# Mutating a minibinder against a cyanobacterial nucleotidyl transferase domain

The surface this binder covers is mostly one face of a helix, with a neighboring strand along its edge. Leucine and isoleucine side chains form a greasy ridge down the helix, and charged residues flank it. The target is a polymerase nucleotidyl transferase domain-containing protein from Cyanobacteriota, and the binder is a helical minibinder of 91 residues.

Target sequence: MRLDDLLAQAPRIREIATAHGASNVAAFGSVARDQAGADSDLDLLVDLPPRTGLLERIALKLALEDTLHCRVDLIRRRNLKPAVLAFAERDAIPL

Starting binder sequence: PKMLKKLSKKDRRILITLLELPKRPGAPSADDIIGLLRFMGQLGAENPGIDKEELREVMTSSAKEAFRTQGYTEEQKQRIRAALEEQLAAQ

Folding the sequences together gives this model.
Amino acid sequence: MRLDDLLAQAPRIREIATAHGASNVAAFGSVARDQAGADSDLDLLVDLPPRTGLLERIALKLALEDTLHCRVDLIRRRNLKPAVLAFAERDAIPL
Amino acid sequence: PKMLKKLSKKDRRILITLLELPKRPGAPSADDIIGLLRFMGQLGAENPGIDKEELREVMTSSAKEAFRTQGYTEEQKQRIRAALEEQLAAQ
Repeated sequence: MRLDDLLAQAPRIREIATAHGASNVAAFGSVARDQAGADSDLDLLVDLPPRTGLLERIALKLALEDTLHCRVDLIRRRNLKPAVLAFAERDAIPL
Repeated sequence: PKMLKKLSKKDRRILITLLELPKRPGAPSADDIIGLLRFMGQLGAENPGIDKEELREVMTSSAKEAFRTQGYTEEQKQRIRAALEEQLAAQ
């Protein structure tokens, strides 16, 4: 996915995320650097409530994949060690 | 698995996605694996047409794969084993 295509979809991504209880969605990794190939995953940083269950997370992932037509890797900020989070945030693009 | 044909389209997509978790190092918590096993148990209870022997085999292989790929503590492994035994007994 090209970065421009992702940014054009940002309002839709926010709608889907909000509908599933997610907030502070940002792209990172190869798509955020505009270096993604056709088969690259879209890496997304998100905030989710601490009690969000496994099935709710899968539902969000699948909803985004259905809209964006690419694999989505959802990474919860809460699960990252501070140094890893800081590294991911450096090239992250808020959606 | 042949049991996928017995599921709704939605449940099939969910289960296919969930069955990939044990294969990726570091991806699933122990609670995620327990959730997968419980979801499969629920599918078995809600879908009488599912082959129970296949369901038990998929549950068991999912737990074994998670043990092979993840660095769980012995406490976490025991929690996963207990959930597996609970779901196998319910089938």

Every structure and outcome here is a computational prediction, with no experimental check.

In the starting design, the binder's second helix lies against the ridge. Its R13 rests on target L62 and forms a salt bridge with target D66, its T17 meets target I58 and K61, and its L18 meets target L54 and I58. From the third helix, binder D32 leans on target L54 and pairs with target R57, while binder F39 covers target L55.

All mutations are in the binder. Each variant is made from, and compared with, the parent sequence, meaning the best design so far.

1. L21E+F39Y changes a second-helix leucine that grazes target L54 and the third-helix phenylalanine that covers target L55. Computed binding goes down sharply, and the starting design remains the parent sequence. The variant has no reliable bound arrangement to inspect. Both mutations put polar groups near greasy side chains, but their effects cannot be separated here.

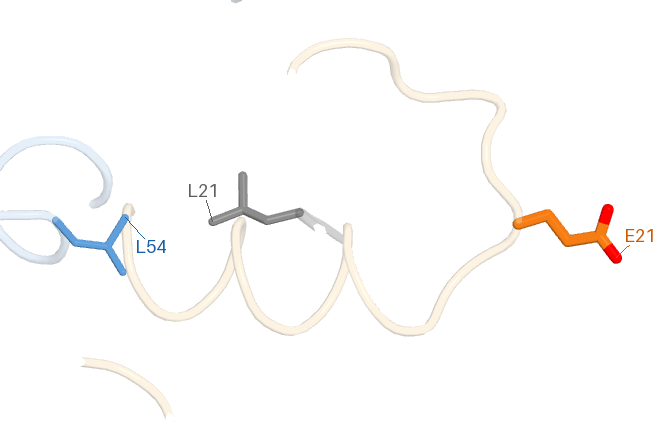
L21E near target L54, with the variant laid onto the parent's pose; the old side chain is gray, the new one orange and target residues blue. The close-ups each come from a single predicted structure, whose polar contacts are dashed; a bond that most other predictions lack is treated as absent in the text.

2. G35L adds a side chain to the third helix, where glycine only brushes target L54. The variant scores far below the parent sequence and is dropped. Its placement on the target is uncertain, so contacts offer no explanation. One possibility is that a branched, wholly nonpolar side chain fits poorly against the start of the target helix.

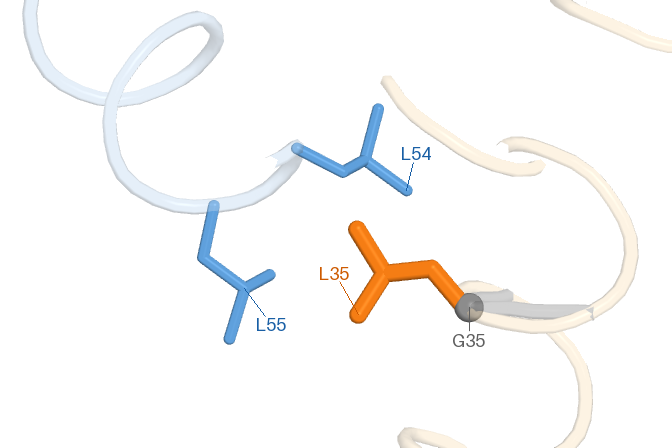
G35L overlaid on the parent's pose, beside target L54 and L55.

3. L21E+T69Y replaces the leucine at the edge of target L54 and a fourth-helix threonine with no steady target contact. The pair underperforms badly in silico, and no dependable complex emerges. Suspicion falls on L21E in this parent sequence, since variant 1 shares it, but neither variant tests it alone.

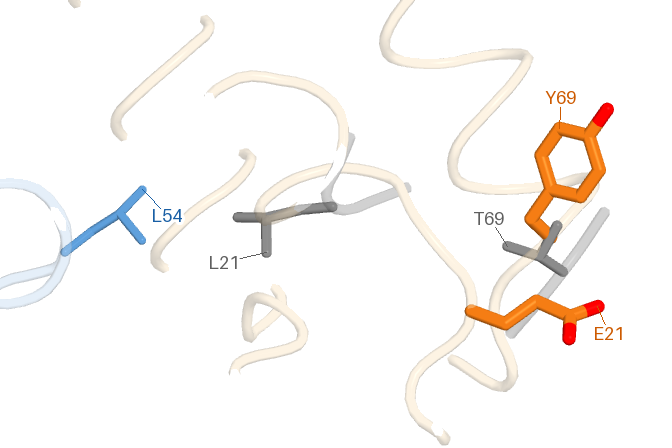
L21E+T69Y superimposed on the parent's pose, with target L54.

4. L18F puts an aromatic ring in the second helix, where leucine sits against target L54 and I58. It is predicted to diminish binding, so the parent sequence stands. The binder no longer takes up a well-defined position. A plausible reading is that the larger, rigid ring lacks room against the ridge.

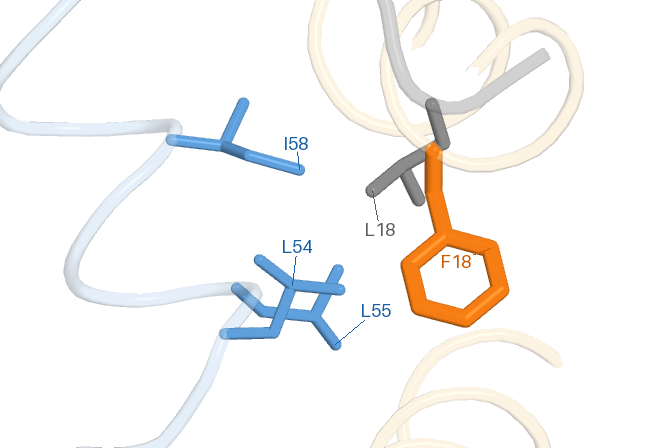
L18F alongside target L54, L55 and I58.

5. L18A+P28M trims that same leucine, which touches target L54 and I58, and replaces a loop proline that has no lasting contact. The modelled interface improves, and this becomes the parent sequence. Binder A18 now just reaches target I58, and binder M28 lightly touches target L54. Alanine may relieve crowding, or methionine may give the loop useful flexibility and greasy surface; the gain belongs to the pair.

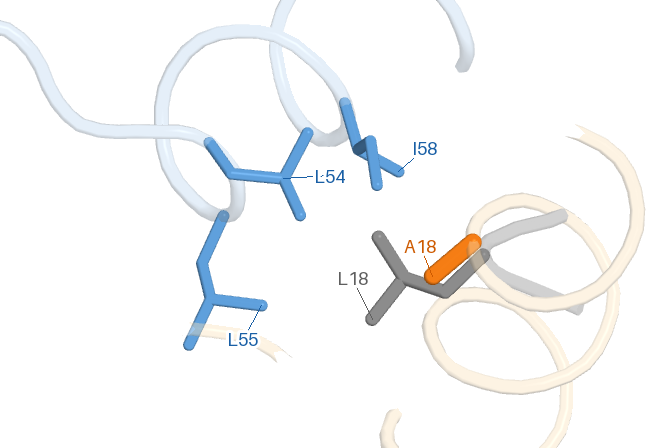
L18A facing target L54, L55 and I58.

6. R13L+T17S alters two second-helix residues: the arginine that engages target L62 and D66, and the threonine on target I58 and K61. Computed binding falls steeply, and neither mutation is kept. There is no trustworthy pose to read. Leucine cannot form the salt bridge and serine lacks threonine's methyl group, so either loss could contribute.

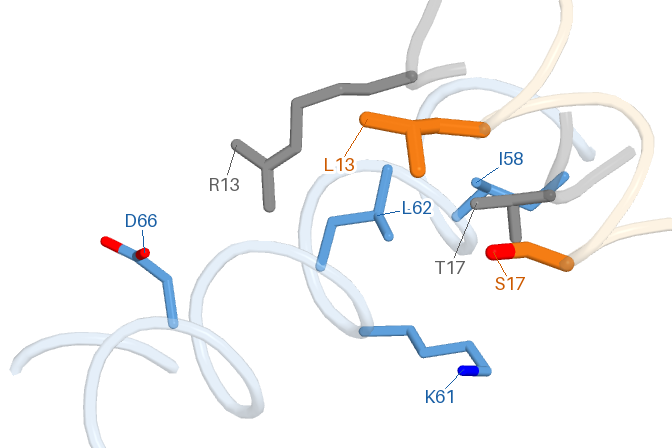
R13L+T17S with target I58, K61, L62 and D66.

7. T17V+L21E changes the threonine on target I58 and K61, along with the leucine that skims target L54. This variant outperforms the parent sequence in silico and takes its place. Binder V17 keeps the same partners, and binder E21 still only skims target L54. Valine swaps a hydroxyl for a methyl at similar size, which may suit the ridge, though neither mutation is isolated. L21E also appears in variants 1 and 3, a reminder that a poor pair need not condemn both its members.

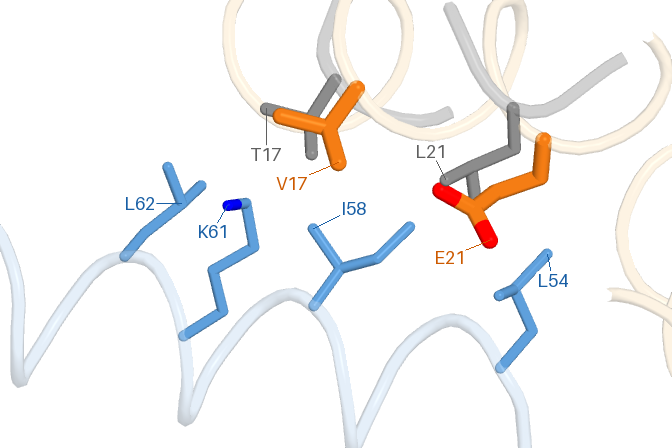
T17V+L21E against target L54, I58, K61 and L62.

8. F39N exchanges the third-helix ring covering target L55 for a small amide. The variant scores below the parent sequence. Binder N39 still lies against target L55, and binder I14 gains contact with that leucine too. Keeping a contact is apparently not enough: asparagine probably shields the greasy side chain less well than phenylalanine does.

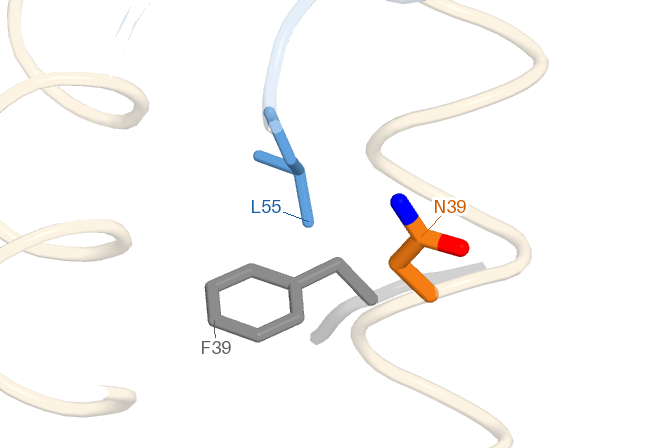
F39N next to target L55.

9. V17Y places a large aromatic residue where valine nestles against target I58 and K61. The modelled interface deteriorates markedly, and valine stays. The tyrosine retains both partners, reaches target L62 and hydrogen-bonds to target E65, so the contacts alone do not explain the drop. Its bulk may keep the helices from seating comfortably.

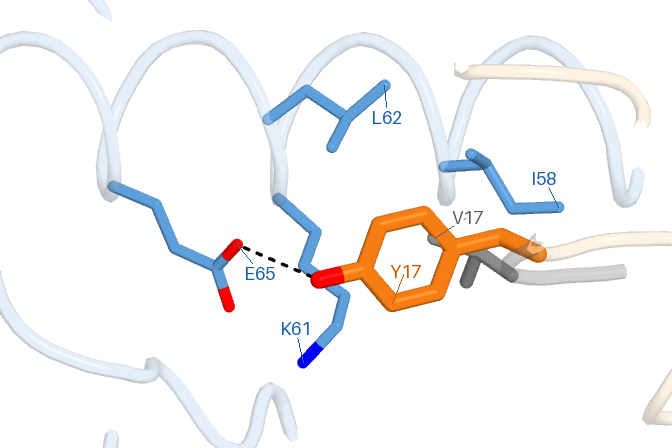
V17Y among target I58, K61, L62 and E65.

10. R24E reverses the charge of a binder loop residue that, in the current parent sequence, forms a salt bridge with D73 on the target's strand. Computed binding goes down. The glutamate finds no steady partner on the target. Losing the bridge is the likely cost, perhaps with some repulsion between the acidic groups.

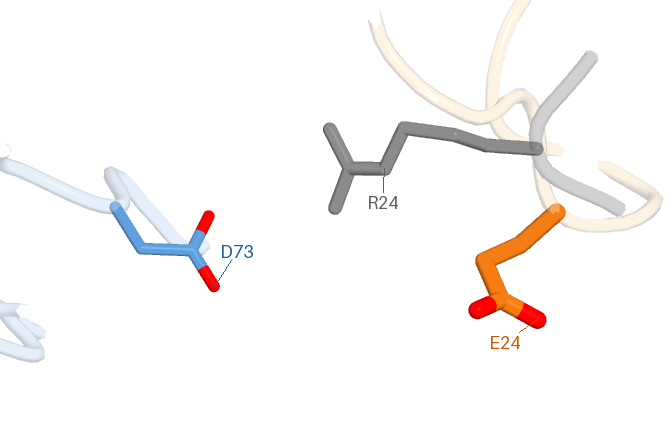
R24E and target D73.

11. I14S puts a small polar residue in the second helix, where isoleucine presses on target I58. The mutation is predicted to diminish binding greatly, and the binder is left without a convincing placement. Isoleucine probably supplies hydrophobic packing that serine cannot, either across the interface or within the binder itself.

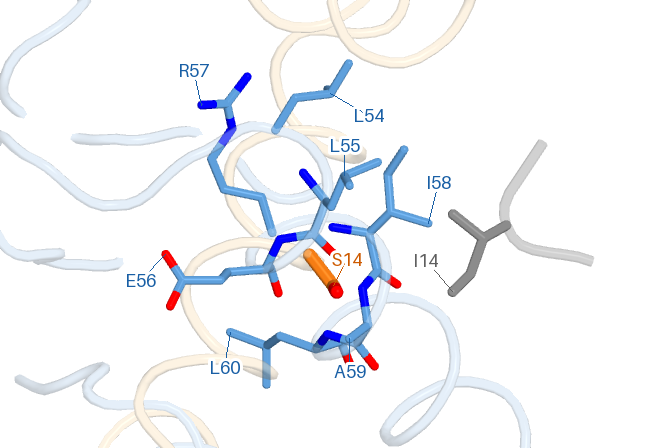
I14S laid onto the parent's pose, with target residues L54 through L60.

12. R13M replaces the arginine that lies on target L62 and pairs with target D66 with a long, neutral side chain. It scores well below the parent sequence, a large loss. Methionine makes only glancing contact with target L62, and the salt bridge is gone. This single mutation suggests that a flexible chain is insufficient here without arginine's reach and charged tip.

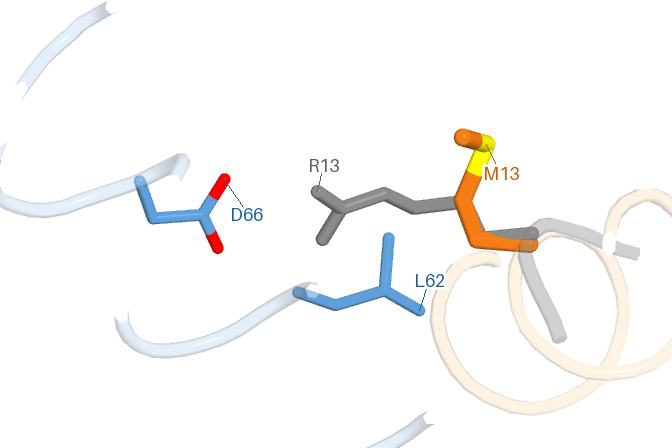
R13M beside target L62 and D66.

13. A18F introduces a ring where the parent's alanine lightly touches target L54 and I58. The variant underperforms by a wide margin in silico, with no clear docking arrangement. Phenylalanine has now lost to both leucine and alanine at this position, which strengthens the inference that space is tight.

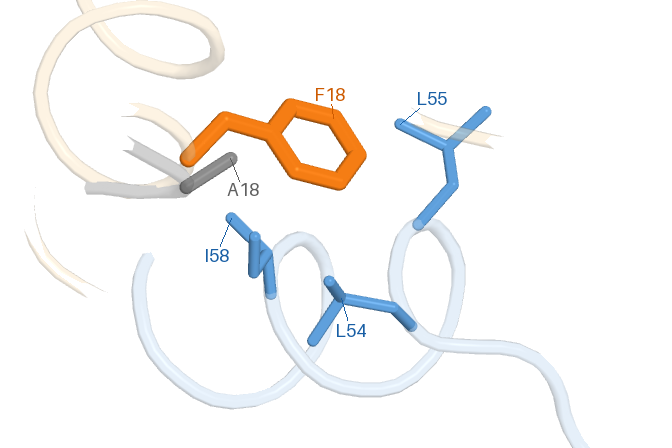
A18F opposite target L54, L55 and I58.

14. A18I+A27W enlarges two binder alanines: one in the second helix that grazes target L54 and I58, and one in the loop that grazes target R57 and R76. The modelled interface deteriorates, so both alanines stay. Binder I18 settles against target L54 and I58, while binder W27 meets target L54 and makes backbone hydrogen bonds with target R57 and R76. Elsewhere, binder V17 reaches target L62, and binder E21 pairs with target K61 but also approaches the like-charged target D73. That repulsion, or crowding from the added bulk, may outweigh the new contacts.

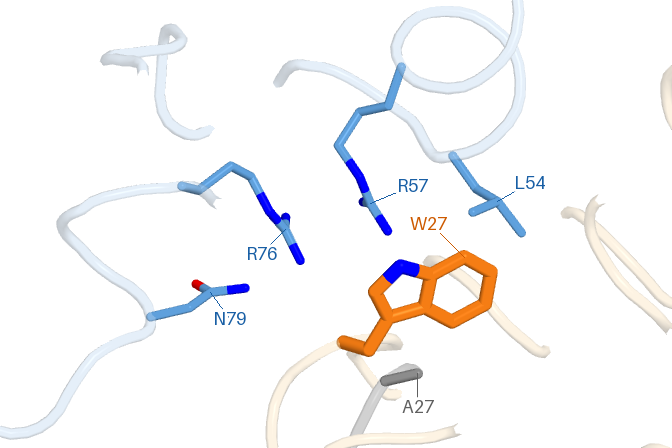
A27W with target L54, R57, R76 and N79.

15. I14V+D32L shortens the isoleucine on target I58 and replaces the third-helix aspartate that touches target L54 and pairs with target R57. Computed binding drops a long way, and the bound geometry becomes uncertain. Valine offers less packing surface and leucine cannot make a salt bridge, so either mutation could be responsible.

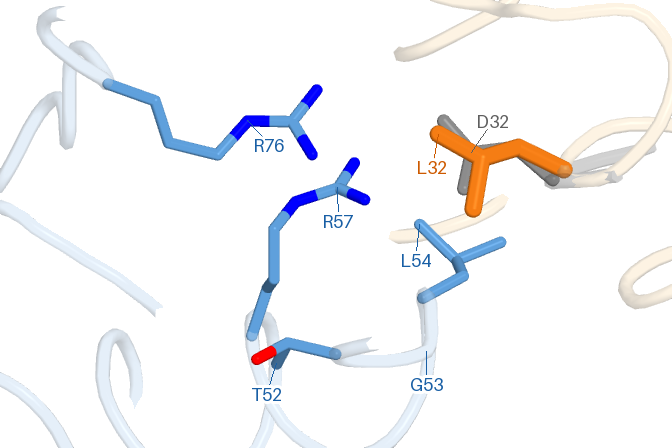
D32L near target T52, G53, L54, R57 and R76.

16. A18K+D32W changes the alanine at the fringe of target L54 and I58, together with the aspartate that engages target L54 and R57. The result scores far below the parent sequence and yields no credible pose. Lysine may force a charge against the greasy ridge, while tryptophan adds bulk and gives up the charge pairing. Their shares of the loss are unknown.

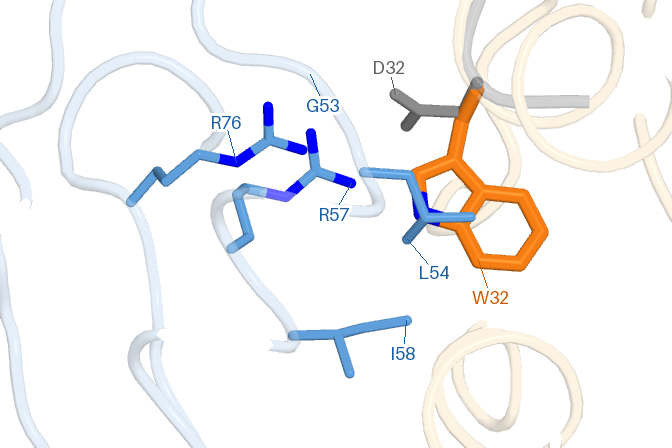
D32W overlaid on the parent's pose, with target G53, L54, R57, I58 and R76.

17. R13E+L36F reverses the charge of the arginine on target L62 and D66, and enlarges a third-helix leucine that hardly reaches target L54. Together they are predicted to diminish binding severely. Binder E13 only brushes target L62, and binder F36 remains marginal at target L54. An acid in place of target D66's positive partner is a likely cause, in line with variant 12, though L36F may contribute.

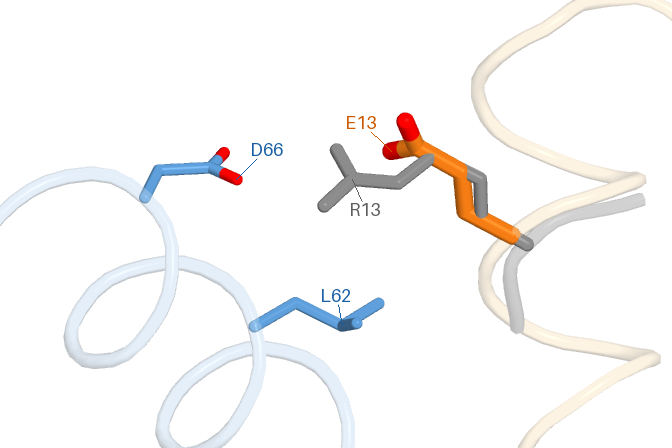
R13E facing target L62 and D66.

18. G35E puts glutamate in the third helix, at a glycine with no steady target contact in the current parent sequence. Computed binding goes up, and the variant becomes the new parent sequence. Binder E35 lies against target G53, L54 and L55 and hydrogen-bonds to the backbone of those leucines. Backbone NH groups in a helix's first turn lack partners within the helix, so the carboxylate probably caps the target helix. The leucine of variant 2 has no way to do this.

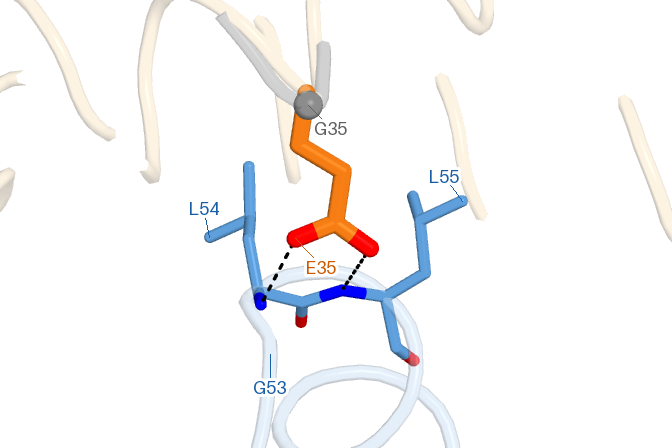
G35E beside target G53, L54 and L55.

19. R13H substitutes histidine for the arginine that rests on target L62 and bridges to target D66. The variant underperforms in silico, and arginine is retained. Histidine scarcely meets target L62 and makes no salt bridge, probably because it is shorter and mostly uncharged at neutral pH.

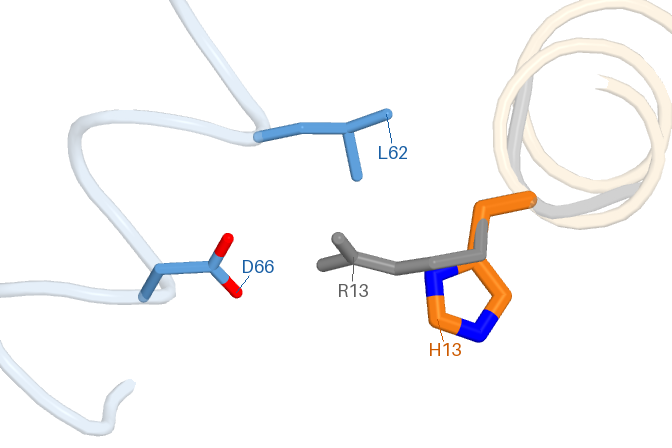
R13H with target L62 and D66.

The best design overall is variant 18, which carries T17V+L18A+L21E+P28M+G35E relative to the start. It scores far above the starting design, and its interface is predicted with confidence.

Final binder sequence: PKMLKKLSKKDRRILIVALEEPKRPGAMSADDIIELLRFMGQLGAENPGIDKEELREVMTSSAKEAFRTQGYTEEQKQRIRAALEEQLAAQ

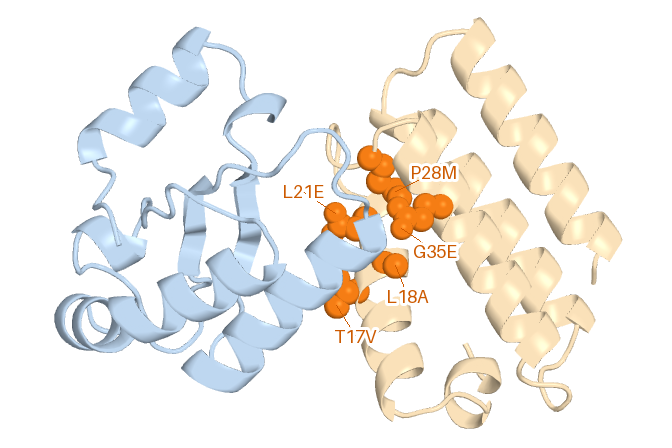
The whole final complex, with the target pale blue, the binder pale orange and side chains that differ from the start as orange spheres.

The predictions favor a binder that covers the target's ridge with closely fitting nonpolar side chains. Binder I14 and V17 sit on target I58, with the valine also touching target K61. Binder F39 covers target L55, and binder M28 rests on target L54 in the final complex. A small residue appears to suit binder position 18. The support for binder V17, A18, E21 and M28 is less direct, because each arrives as part of a pair.

Around the ridge, the predictions favor charged side chains with specific partners: binder R13 for target D66, binder R24 for target D73, and binder E35 for the backbone at the start of the target helix. Single mutations support each of these. Binder D32 pairs with target R57 and also looks worth keeping, although it is only ever changed alongside another residue.

The changes to avoid, by these predictions, are aromatic bulk at binder positions 17 and 18, small polar residues at 14 and 39, leucine at 35, and loss of the arginines at 13 and 24. Extra contacts alone are a poor guide on this surface, where the modelled interface does best when each side chain matches the space and polarity of the patch it faces.